# An antibody Fv against a UPF0122 protein

An aspartate lies exposed on a largely hydrophobic helix of the target, the Bacillota UPF0122 protein IAB00_00875, near an acidic loop. All structures and outcomes here are computational predictions and may differ from real binding.

Target sequence: MHKPEKLKELGKKLLLFDVYGGLLTEKQQQALALTYNDDYSLGEIAALLHISRQAVFDSIRRSEELLQSYEVKLGLIARNRREQQLIERLKLAEQNADWLEVAAVRQALSQELYD

Starting Fv: VH: QVQLQQPGADLVRPGVSVKLSCKASGYDFEDSAMNWVKQRPGQGLEWIGMIRILYGIVRLSQKFKDKATLTVDKSSSTAYMQLSSPTSEDSAVYYCARGPVTRLYIDYWGQGTLVTVSA VL: DIVLTQSPASLTVSLGQRATISCRASKSLRLIWALSYEWYQQKPGQPPKLLIYRKKKLKSGIPARFSGSGSRTDFTLTINPVEADDVATYYCQQSSWNSRTFGGGTKLEIK

Each chain is numbered sequentially, not by an antibody scheme. Binder residues are labelled heavy or light. Initially, heavy CDR-H2 and light Trp97 surround that aspartate, target Asp18, while heavy Arg103 and light Arg54 pair with target Asp38 and Asp39, respectively. Each variant is compared with the template, the best design so far.

## The central helix and its neighbours

Heavy p.Val101Leu lengthens a CDR-H3 side chain resting on target Leu14. The prediction suggests better binding, and this variant becomes the template. Leucine keeps the contact, while heavy Leu54 reaches target Leu7 and heavy Tyr55 gains target Leu14 and a hydrogen bond to Asp18. The longer side chain probably fills this hydrophobic patch more fully.

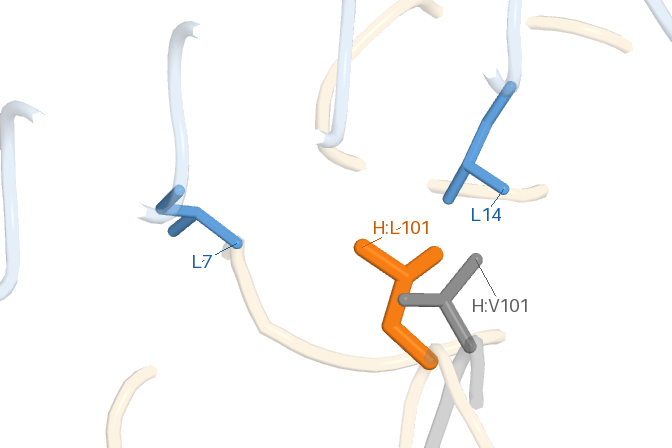
Heavy p.Val101Leu near target Leu7 and Leu14, with the old side chain gray, the new one orange and target residues blue. Dashes in these pictures mark polar contacts in a single prediction; the text goes by what most predictions agree on, which may be fewer bonds.

Heavy p.Ile57Tyr comes with light p.Ala34Asp and p.Asn98Tyr. The isoleucine lies against target Leu15 and Asp18, the alanine has no stable contact, and the asparagine grazes Asp18. Against the template, the predicted advantage goes to the variant, and all three mutations are carried forward. Heavy Tyr57 hydrogen-bonds to the target Asp18 backbone and covers Val19, light Asp34 meets target Gln30, and light Tyr98 hydrogen-bonds to target Gln29. Heavy Asp31 also gains a bond to target His2. Added polar contacts may explain the gain, but no single mutation can be credited.

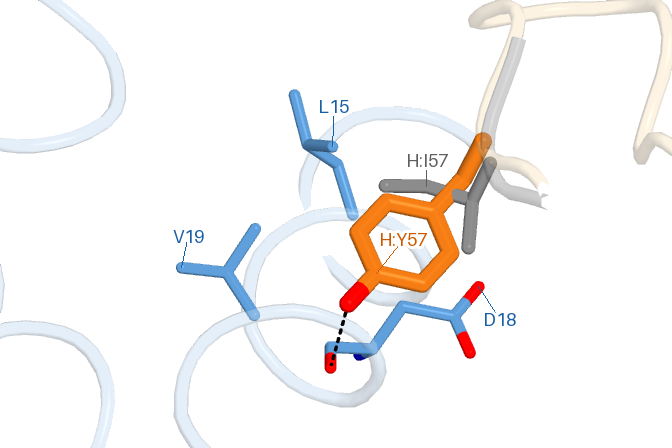
Heavy p.Ile57Tyr with target Leu15, Asp18 and Val19.

Light p.Tyr98Trp replaces the CDR-L3 partner of target Gln29. Grafting it onto the template leaves the modelled grip about the same, so tyrosine stays. Tryptophan instead lies against target Phe17 and Gly21 and bonds to the Asp18 backbone, while heavy Arg59 loses its hold on Asp18. The gains and losses appear to cancel.

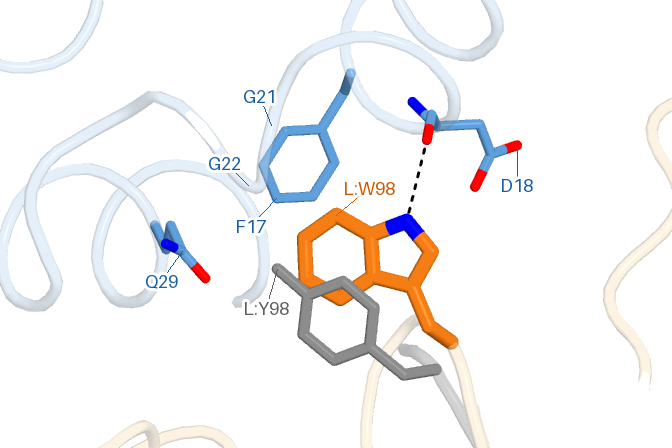
Light p.Tyr98Trp with target Phe17, Asp18, Gly21 and Gln29.

Heavy p.Tyr55Thr and p.Thr102Ser accompany light p.Ile32Pro. The tyrosine spans target Leu14, Leu15 and Asp18, the threonine touches target Leu10 and hydrogen-bonds to Asp38, and the isoleucine only brushes target Gln30. Where these mutations are made, predicted affinity slips, and the template stands. Heavy Thr55 reaches only target Gly11 and Leu15, heavy Ser102 turns to target Leu14 and Tyr36, and the proline remains marginal. Lost bonds to target Asp18 and Asp38 are plausible causes.

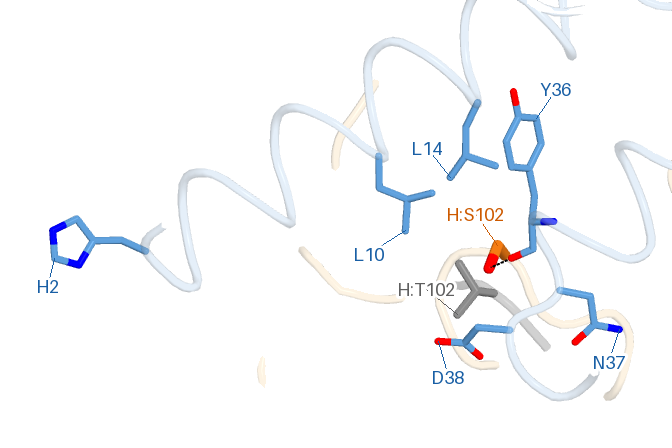
Heavy p.Thr102Ser with target Leu10, Leu14, Tyr36 and Asp38.

## The target's N-terminal end

Heavy p.Asp31Trp removes a CDR-H1 residue that touches target Leu7 and hydrogen-bonds to the side chain and backbone of His2. The result is predicted to be a far looser binder than the template and is dropped. Tryptophan keeps only the Leu7 contact, the pose shifts, and heavy Leu54 leaves target Leu7 and Gly11. The bulky ring probably cannot fit here or replace the carboxylate's bonds.

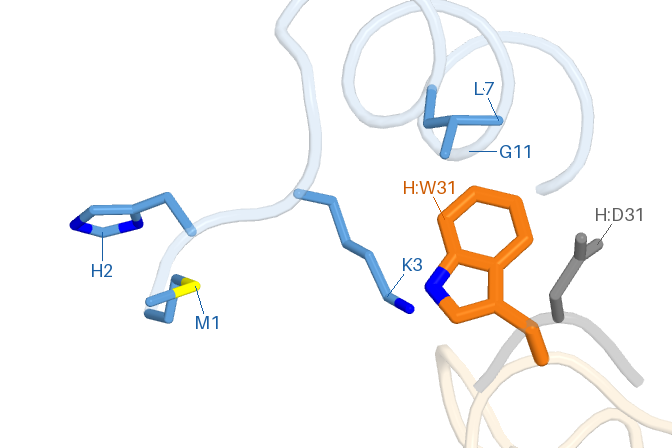
Heavy p.Asp31Trp with target Met1, His2 and Leu7.

Heavy p.Asp28Gly, p.Asp31Lys and p.Leu101Met alter, respectively, a faint contact with the target's N-terminus, the link to target His2 and the packing on target Leu14. Modelling suggests poorer binding, so none is kept. The glycine makes no lasting contact, the lysine still bonds to His2 but not to its backbone, and the methionine still covers Leu14. Heavy Arg59 loses its bonds to target Asp18, and heavy Thr102 its backbone bond to target Asp38. These indirect losses may contribute.

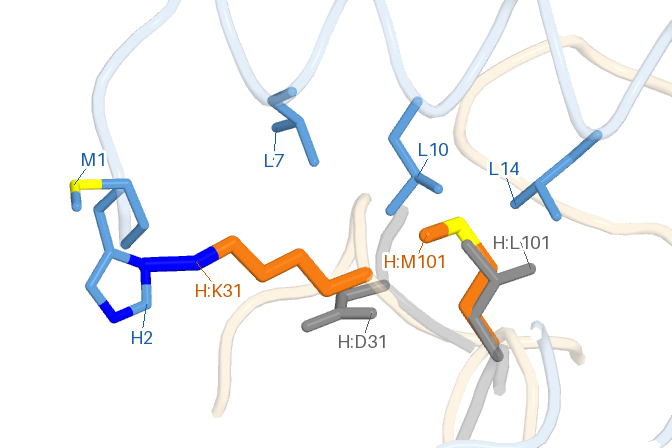
Heavy p.Asp31Lys and p.Leu101Met with target His2, Leu7 and Leu14.

## Around Asp18 and the light-chain rim

Light p.Trp97Phe shrinks a ring that contacts target Leu14 and Phe17 and hydrogen-bonds to Asp18. The computed comparison with the template is a tie, and tryptophan is retained. Phenylalanine touches the same residues without the hydrogen bond, suggesting that aromatic packing is what chiefly counts here.

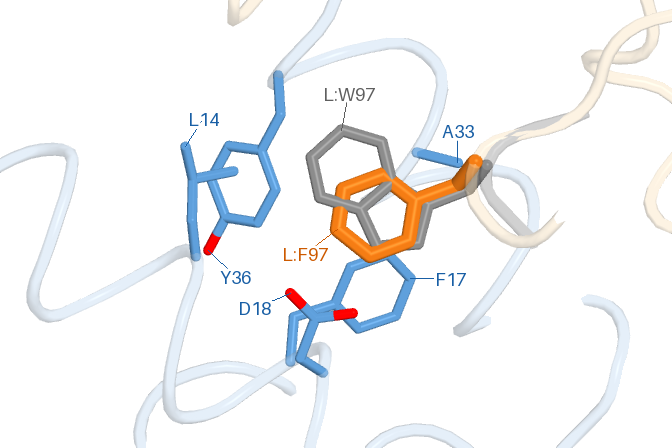
Light p.Trp97Phe with target Leu14, Phe17 and Asp18.

Heavy p.Arg52Glu and p.Thr102Leu are combined with light p.Asp34Thr. The original residues supply a salt bridge to target Asp18, hydrogen bonds to Asp38 and a contact with Gln30, respectively. Introducing this set greatly loosens the predicted grip, and it is discarded. The model cannot place the variant reliably, so its contacts are unknown. Glutamate could repel Asp18, and leucine has no hydroxyl to offer Asp38, but neither effect is isolated.

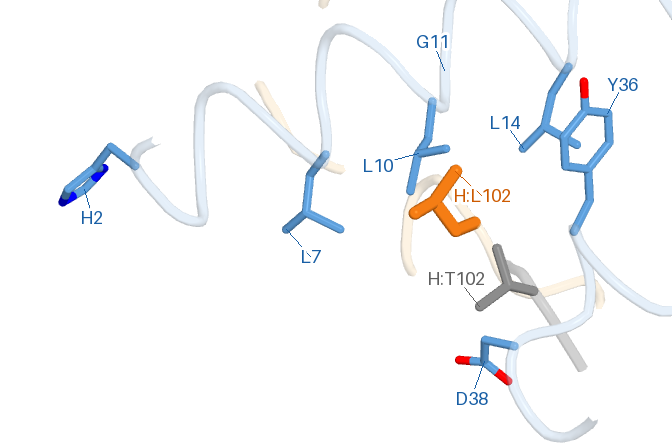
Heavy p.Thr102Leu with target Leu10, Leu14, Tyr36 and Asp38.

Light p.Arg30Lys affects a CDR-L1 residue that just skims target Glu26. With this mutation, expected affinity is preserved, and the template is unchanged. Lysine forms no persistent contact, consistent with a peripheral position.

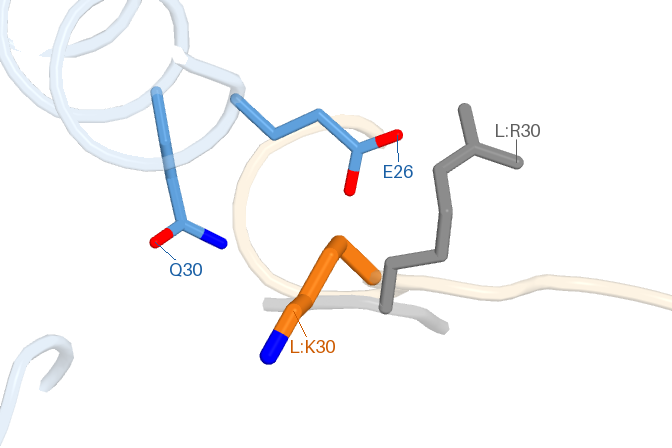
Light p.Arg30Lys with target Glu26 and Gln30.

Heavy p.Tyr57Arg replaces the ring that covers target Asp18 and Val19 and bonds to the Asp18 backbone. The resulting Fv is a looser binder in the prediction, so tyrosine remains. Arginine touches both residues but forms neither that bond nor a salt bridge, and heavy Arg59 loses its own bridge to Asp18. Another positive charge may crowd a site already served by heavy Arg52 and Arg59.

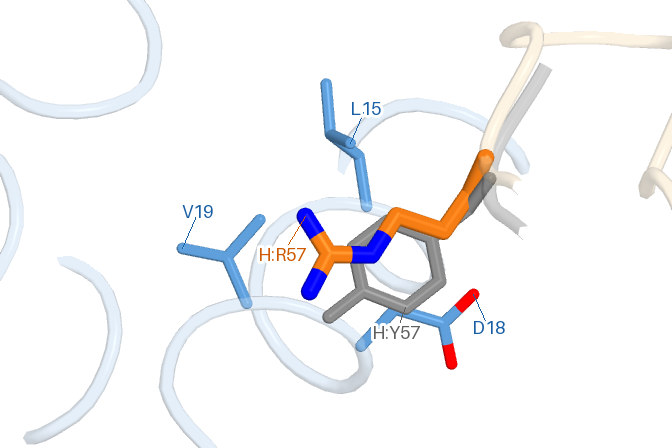
Heavy p.Tyr57Arg with target Leu15, Asp18 and Val19.

Heavy p.Asp28Glu and p.Tyr55Glu come with light p.Tyr98Arg. The aspartate is marginal, heavy Tyr55 covers target Leu14 and Leu15 and bonds to Asp18, and light Tyr98 bonds to target Gln29. The calculation suggests much poorer binding, and the template is kept. No dependable pose emerges. A carboxylate between the target's leucines and Asp18 is chemically unfavorable, although the other mutations may share responsibility.

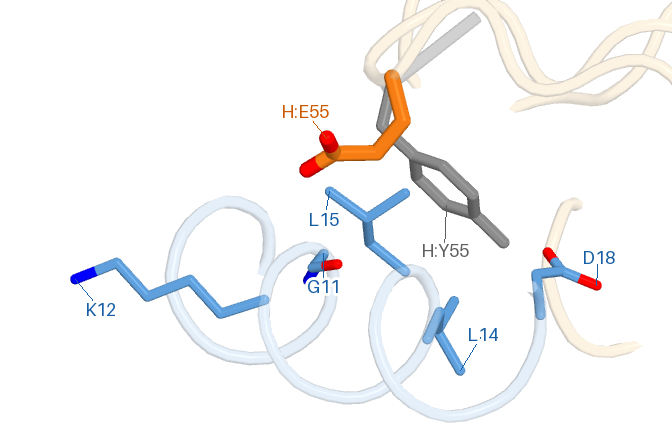
Heavy p.Tyr55Glu, laid onto the template's pose, with target Leu14, Leu15 and Asp18.

## Light-chain edges and the CDR-H2 flank

Light p.Leu31Thr shortens a side chain lying against target Lys27 and Gln30. Neither variant nor template has a predicted advantage, and leucine stays. Threonine keeps only Gln30, and light Trp33 parts from target Leu48, so these outer contacts seem to contribute little.

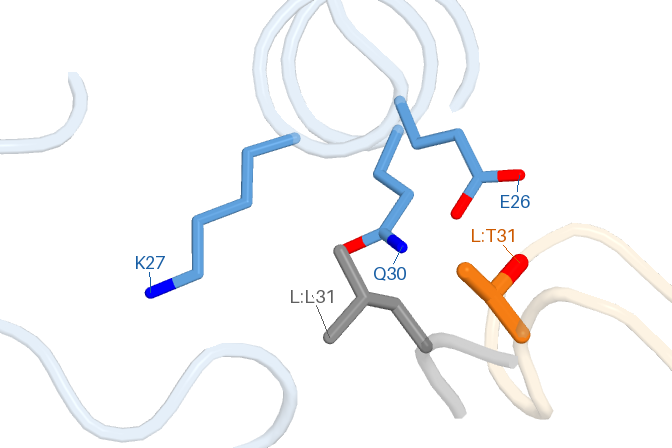
Light p.Leu31Thr with target Glu26, Lys27 and Gln30.

Heavy p.Glu30Trp and p.Tyr57Asn are joined by light p.Tyr53Phe, in the framework. The glutamate grazes target Leu7, heavy Tyr57 engages target Asp18 and Val19, and light Tyr53 grazes target Asp39. Together they sharply weaken the modelled grip and are not adopted. The tryptophan finds no stable partner, the phenylalanine stays marginal, and the asparagine bonds to Asp18 but abandons its backbone and Val19. As with arginine at heavy position 57, the heavy Arg59 salt bridge disappears. Losing the tyrosine probably matters, though the other mutations could add to the drop.

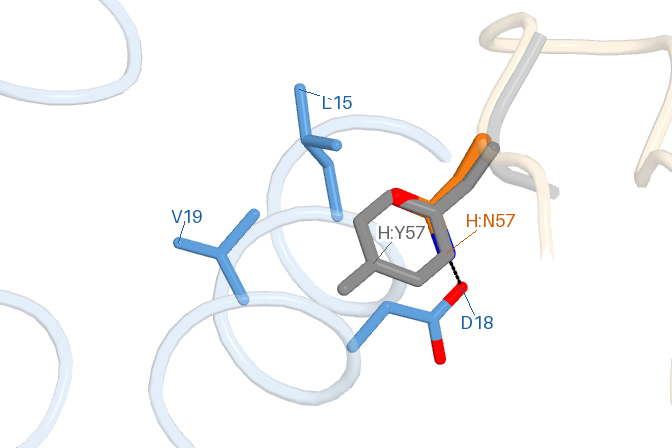
Heavy p.Tyr57Asn with target Leu15, Asp18 and Val19.

Light p.Leu35Tyr enlarges a residue that scarcely reaches target Tyr40. Computed affinity holds steady, and the template is retained. Tyrosine is equally remote, which probably explains the tolerance.

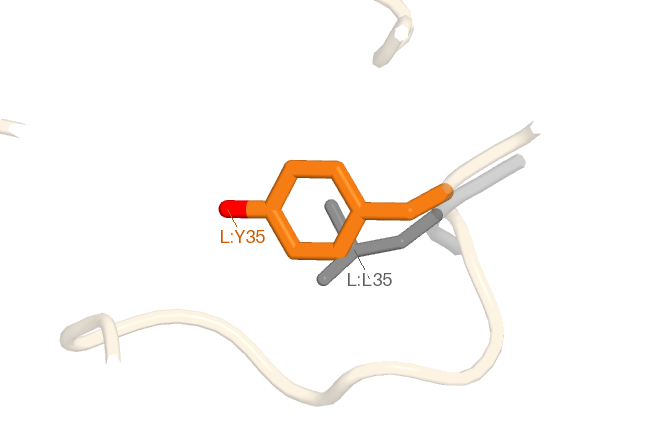
Light p.Leu35Tyr, with no target residue close enough to be drawn.

## What the target favors

The best design carries heavy p.Ile57Tyr and p.Val101Leu with light p.Ala34Asp and p.Asn98Tyr. It has a confidently modelled interface and is predicted to bind far better than the starting Fv.

Final Fv: VH: QVQLQQPGADLVRPGVSVKLSCKASGYDFEDSAMNWVKQRPGQGLEWIGMIRILYGYVRLSQKFKDKATLTVDKSSSTAYMQLSSPTSEDSAVYYCARGPLTRLYIDYWGQGTLVTVSA VL: DIVLTQSPASLTVSLGQRATISCRASKSLRLIWDLSYEWYQQKPGQPPKLLIYRKKKLKSGIPARFSGSGSRTDFTLTINPVEADDVATYYCQQSSWYSRTFGGGTKLEIK

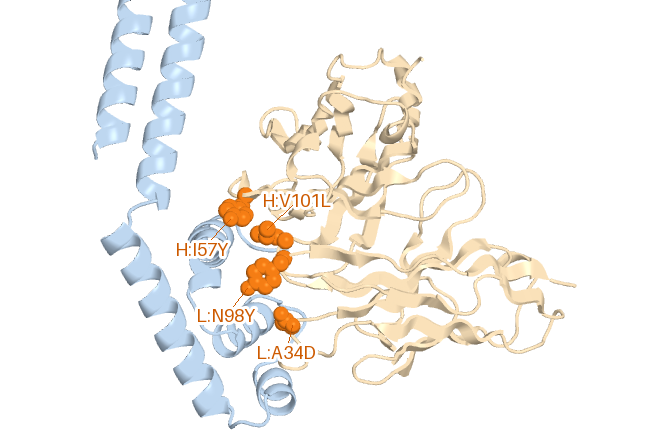
The final complex, with the target pale blue, the binder pale orange and side chains that differ from the start as orange spheres.

The predictions favor surrounding target Asp18 with arginines at heavy 52 and 59 and tyrosines at heavy 55 and 57, whose rings also cover neighbouring hydrophobic residues. Target Leu14 is better served by leucine than valine at heavy 101, and aromatic rings suit light 97 and 98, with some freedom in which ring. The best model holds target His2 with a small acidic residue at heavy 31. It meets the acidic Asp38–Asp39 loop with heavy Thr102 and the positive charges of heavy Arg103, light Arg54 and light Lys57. Light 30, 31 and 35 tolerate the substitutions tried.

The predictions disfavor tryptophan at heavy 31 and arginine at heavy 57. On the weaker evidence of combined mutations, they also argue against acidic residues facing target Asp18, smaller side chains at heavy 55 or 57, and replacing heavy Thr102.